Pairing a minibinder with an exposed strand of LptC

An exposed β-strand poses a particular chemical problem. Its backbone amides and carbonyls are already well served by water, so a binder must replace those hydrogen bonds in register while fitting an uneven surface of polar and nonpolar side chains. The strand here belongs to LptC, the periplasmic protein of the lipopolysaccharide export ABC transporter, from a Paludibacteraceae bacterium.

The target sequence is: MNLTRLNYRHAAATLGVAAVCVFASCSDGNQTVDSVTDRAKTPSLRALDVHTVISDSGVTRYRMNAGEWLVYDKAEEPYWDFPKGIHLEKFTPQLDIDAELRSKYAIYYDRKKFWELHDSVHAKNLNGEQFECKSLFWDETQELVFSDDTITIKQANKTIVGKGFKSNQSLTKYEIRNVMGVFPVSE

The starting design, a 65-residue minibinder, is: QPSEESREAVQALVAAALGLSVEIDVSARELEFRYGGRTLELNVPDELSAEQREAAREFVREMQR

Every structure and effect described here is computed, resting on a prediction of the interface and not on measurement. Binder residues 23 to 34 run antiparallel to target residues 44 to 55, while L18, on the binder's first helix, rests against the target's W69, V71 and W80. Each variant is made from the incumbent, the best design so far, and compared with it.

The first variant combines F33S and R34T in the binder's first strand. F33 lies against target L45, and R34 touches target T42 while pairing through its backbone with S44. Predicted affinity relative to the incumbent falls steeply, and no reliable complex emerges. Serine probably leaves L45 uncovered, although the shortening of residue 34 may contribute.

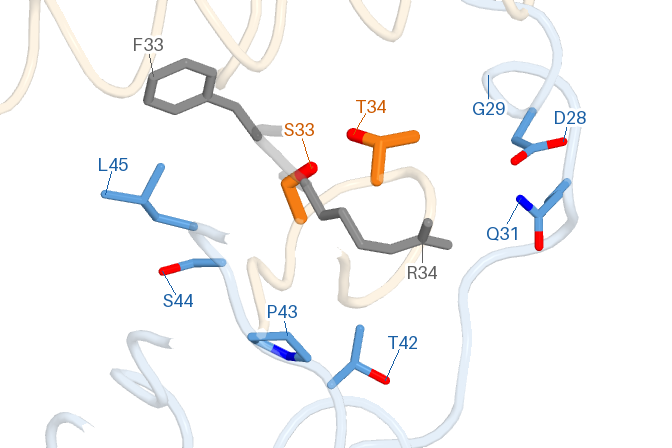
F33S and R34T laid onto the earlier pose near target T42, S44 and L45, with old side chains gray, new ones orange and target residues blue. Throughout, dashed lines are the polar contacts of just the one model drawn; the description keeps to bonds found in a majority of the models.

L40M alters a residue of the binder's second strand that has no lasting contact with the target. The variant is predicted to bind worse. Methionine makes no steady contact either, yet the binder shifts position. The contacts do not explain the loss, which may arise within the binder's own packing.

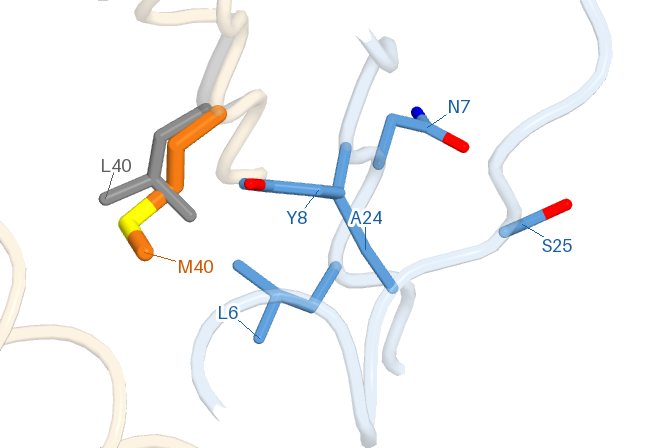
L40M, with target L6, N7 and Y8.

E23D comes with E51L. The binder's loop residue E23 rests on target S55 and pairs with its backbone, whereas E51, in the second helix, has no steady partner. Judged against the incumbent, the edits confer essentially no change in predicted binding. The pose moves, but D23 keeps both interactions, presumably because neither needs the longer side chain, and L51 remains unengaged. Neither edit is retained.

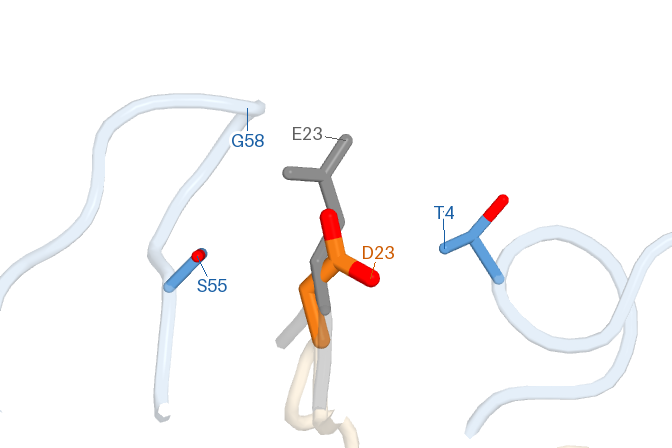
E23D near target S55 and G58, with the old binder laid onto the new pose.

The next variant carries R29H and G37Y. Binder R29 pairs with the backbone of target L48, lies against L48 and D49, and forms a salt bridge with D49; G37, in a loop, only grazes target D28. All told, this variant is expected to bind more weakly, and its placement is uncertain. Histidine is shorter than arginine and mostly uncharged, so it would sustain the salt bridge poorly, but replacing a flexible loop glycine could also be costly.

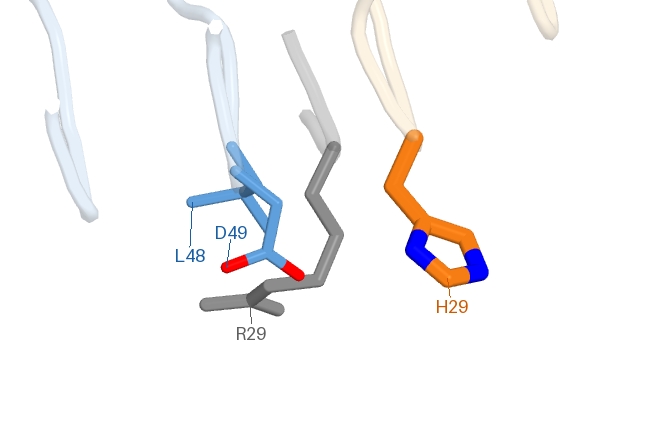
R29H, with target L48 and D49.

E32S and E41K remove acidic side chains from the binder's first and second strands. E32 shares backbone hydrogen bonding with target R46, and E41 has no persistent contact. With these edits installed, the design is predicted to be a far inferior binder, without a dependable pose. Serine can make the same backbone bonds, so the contacts offer no clear cause; altered charge or a less stable sheet is possible.

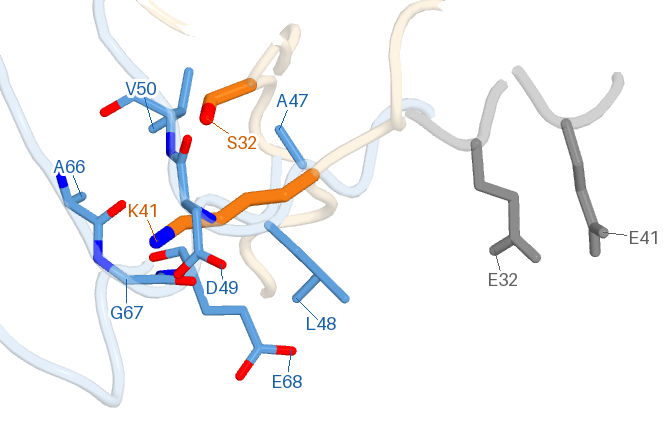
E32S and E41K laid onto the earlier pose, with target A47 to V50 and A66 to E68.

L31F and F33Y enlarge the binder side chains that meet target A47 and L45, respectively. The computed verdict is much worse, and the binder cannot be placed with confidence. The larger ring at 31 might crowd its surroundings, or the new hydroxyl at 33 might be buried without a partner.

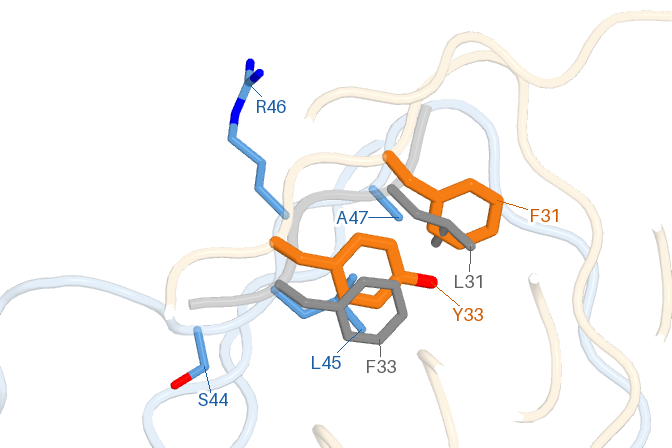
L31F and F33Y, with target S44 to A47.

L31F returns with E51L, again replacing the leucine on target A47 and the unengaged helical glutamate. Predicted affinity stays about level. F31 still meets A47, L51 finds no partner, and in the shifted pose binder V26 reaches target W69. Position 31 thus appears to tolerate a ring, which casts suspicion on F33Y in the preceding variant. The starting design remains the incumbent.

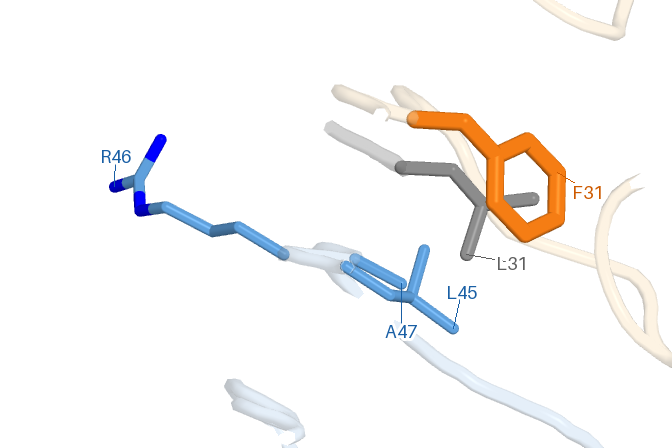
L31F, with target L45, R46 and A47.

A28Q and E30W fall in the middle of the binder's pairing strand. A28 sits against target V50, and E30 both lies on L48 and pairs with its backbone. The variant is modelled to bind far worse, with no trustworthy arrangement of the chains. Glutamine may be too long and polar for the space beside V50, though the bulk of tryptophan cannot be excluded as a cause.

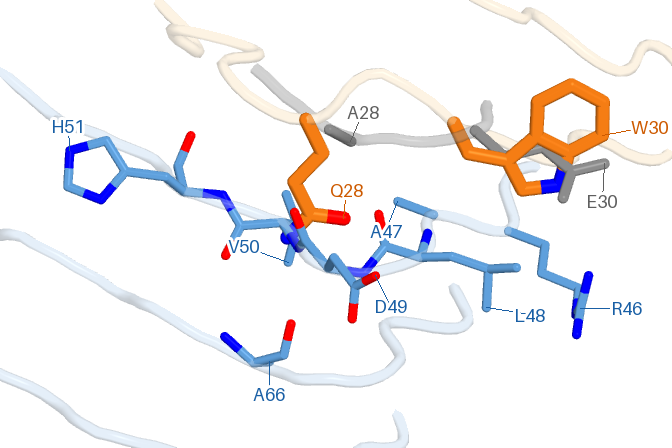
A28Q and E30W laid onto the earlier pose, with target R46 to H51.

L18Q replaces the helical leucine that nestles against target W69, V71 and W80. Judged against the incumbent, it confers greatly diminished predicted binding, and the complex is no longer well defined. Glutamine is not far from leucine in size, so the likely fault is a polar amide placed on a hydrophobic patch.

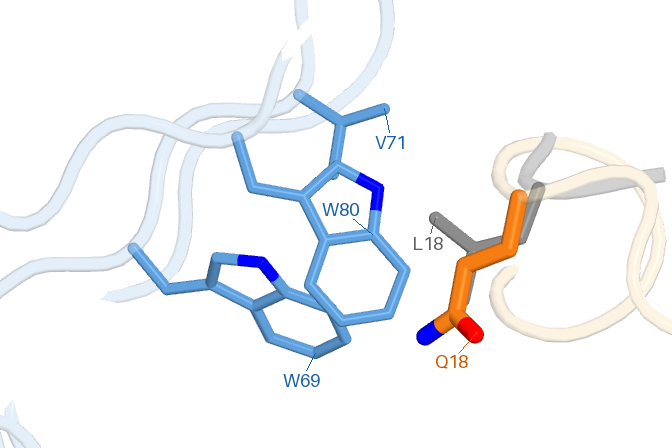
L18Q, with target W69, V71 and W80.

S27R and E30L change outward neighbours along the binder's strand. S27 pairs with the backbone of target H51, and E30 pairs with and lies on L48. All told, the variant is predicted to bind more strongly, and it becomes the incumbent. The same contacts persist in a shifted pose. Leucine plausibly suits the nonpolar L48 better than a carboxylate does, but the gain belongs to the two edits jointly.

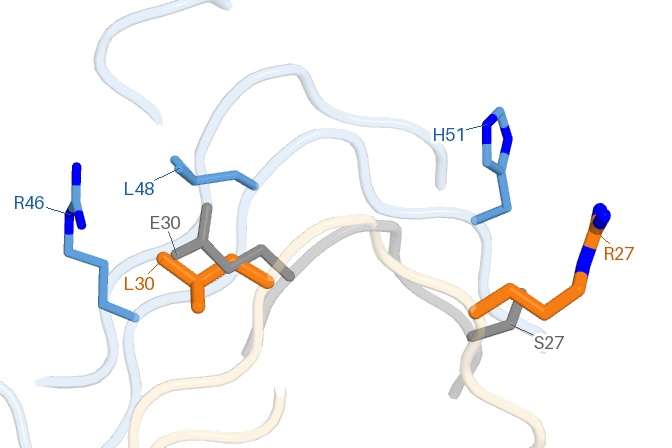
S27R and E30L, with target R46, L48 and H51.

Q11S and D25E follow. Binder Q11, in the first helix, has no steady target contact; D25 pairs with the backbone of target V53 and, in this incumbent, also has a backbone hydrogen bond to T52. With both edits installed, the design is expected to prove a superior binder, and both are carried forward. The pose adjusts, S11 stays unengaged, and E25 keeps only the V53 pairing. The contacts do not account for the gain, although glutamate generally suits a strand better than aspartate.

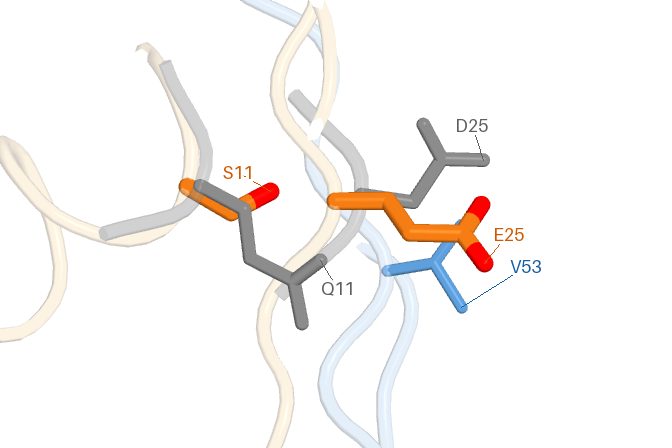
D25E and Q11S, with target V53.

A28T adds a branched, polar side chain where the binder's alanine meets target V50. The predicted result is worse. T28 hydrogen-bonds to the backbone of target L48, and binder V14 reaches target L45, but the V50 contact disappears. A small, close-fitting group seems more valuable here than the added polar bond, in keeping with the variant containing A28Q.

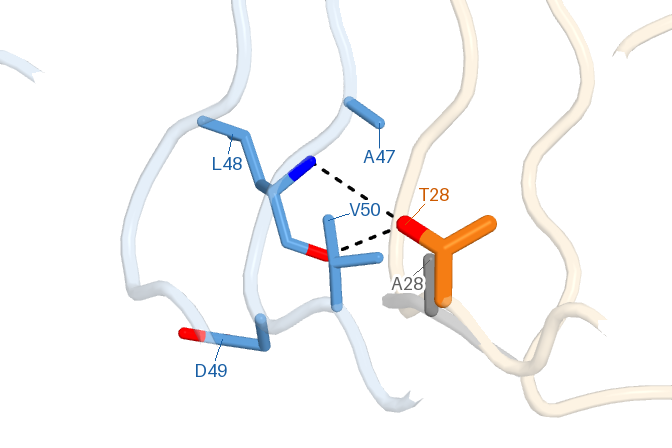
A28T, with target A47, L48, D49 and V50.

R27Q removes the charge from the binder residue whose backbone pairs with target H51. Predicted affinity remains roughly level, so the incumbent keeps R27. Q27 preserves the pairing despite a shift in pose. Arginine therefore seems dispensable, which hints, without proving, that E30L supplied the earlier gain.

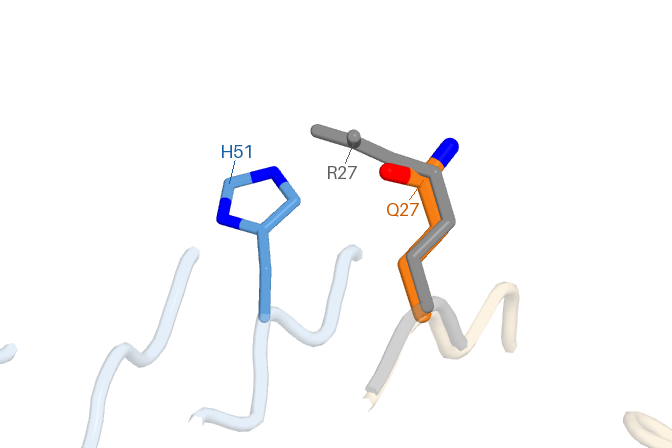
R27Q beside target H51, with the old binder laid onto the new pose.

R27Y and L30W put aromatic rings at the binder positions paired with target H51 and L48, where L30 also covers L48. This variant is predicted to bind worse. The backbone pairing survives, Y27 now leans on H51, W30 spans R46 and L48, and binder V14 touches target L45. The pose shifts, perhaps to accommodate the rings, and the broader contact brings no benefit; neither edit can be blamed individually.

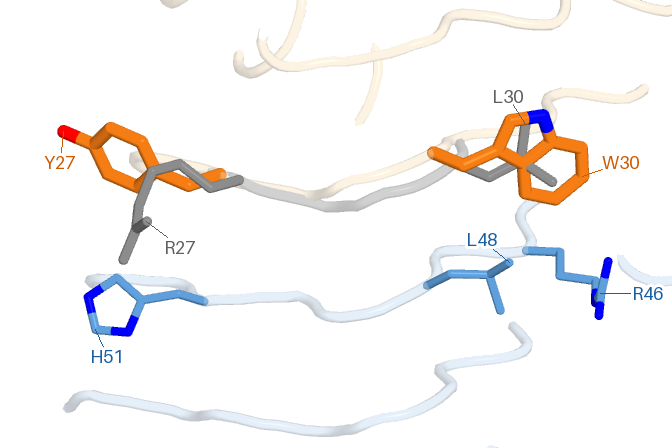
R27Y and L30W near target R46, L48 and H51, with the old binder laid onto the new pose.

L18S shortens the binder leucine that lies against target W69, V71 and W80. Relative to the incumbent, it confers sharply diminished predicted binding and leaves the pose unresolved. Since glutamine and serine differ in size but fare alike, the patch probably requires a nonpolar partner.

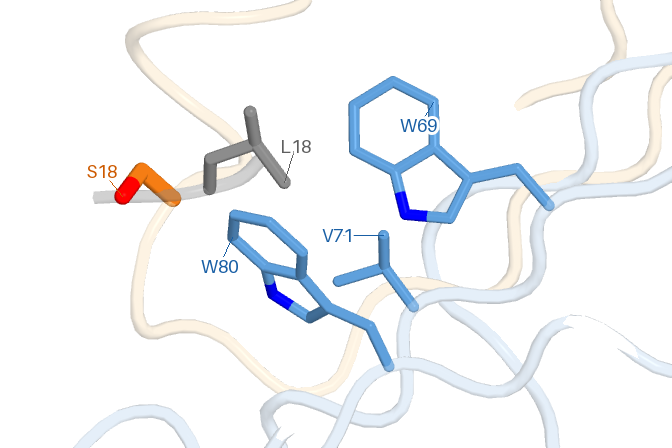
L18S laid onto the earlier pose, with target W69, V71 and W80.

L20Y changes a leucine in the loop after the binder's first helix, which has no steady contact with the target. All told, the variant is computed to bind more strongly, and it becomes the incumbent. Y20 hydrogen-bonds to target D110 and lies against D110 and R111. Binder V14 also meets target L45, while A17 and L18 gain backbone hydrogen bonds to S44 and R111, respectively. Tyrosine probably suits this charged loop by offering both a flat ring and a hydroxyl, and may help seat the adjoining helix.

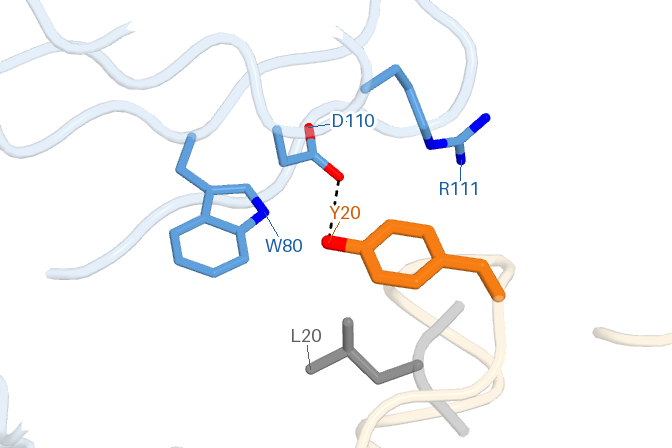
L20Y, with target W80, D110 and R111.

This variant is the best overall. It carries Q11S, L20Y, D25E, S27R and E30L, has a confidently modelled interface, and is predicted to bind far better than the starting design.

Its sequence is: QPSEESREAVSALVAAALGYSVEIEVRARLLEFRYGGRTLELNVPDELSAEQREAAREFVREMQR

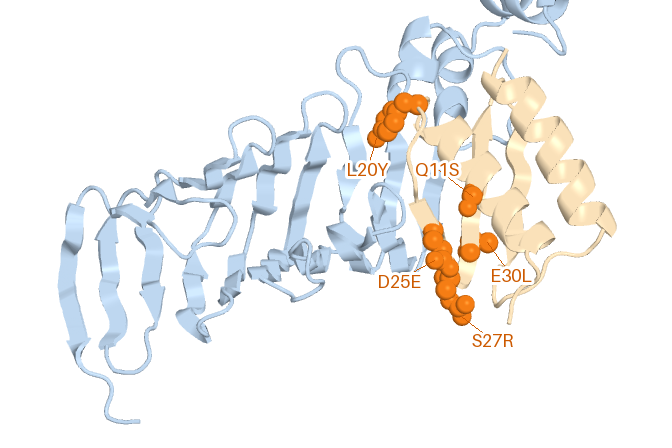
The final complex, with the target pale blue, the binder pale orange and side chains that differ from the start as orange spheres.

The predictions favor a binder that pairs along the target strand from S44 to S55 and covers the hydrophobic surface beside it. The clearest side-chain preferences are leucine at binder position 18 against target V71 and W80, alanine at 28 against V50, and tyrosine at 20 against D110 and R111. Evidence from paired edits further supports phenylalanine at 33 on L45, leucine at 30 on L48, and arginine at 29 opposite D49. There is more latitude at 23 (glutamate or aspartate), 27 (arginine or glutamine) and 31 (leucine or phenylalanine).

The predictions disfavor polar residues at 18, larger polar residues at 28 and, less certainly, hydroxyl-bearing residues at 33 or aromatic rings at 27 and 30 together. They also caution against methionine at 40 and the combination of E32S and E41K, whose costs the contacts leave unexplained. What this target appears to reward is an intact backbone pairing, closely fitted nonpolar side chains, and a polar aromatic that reaches its charged loop.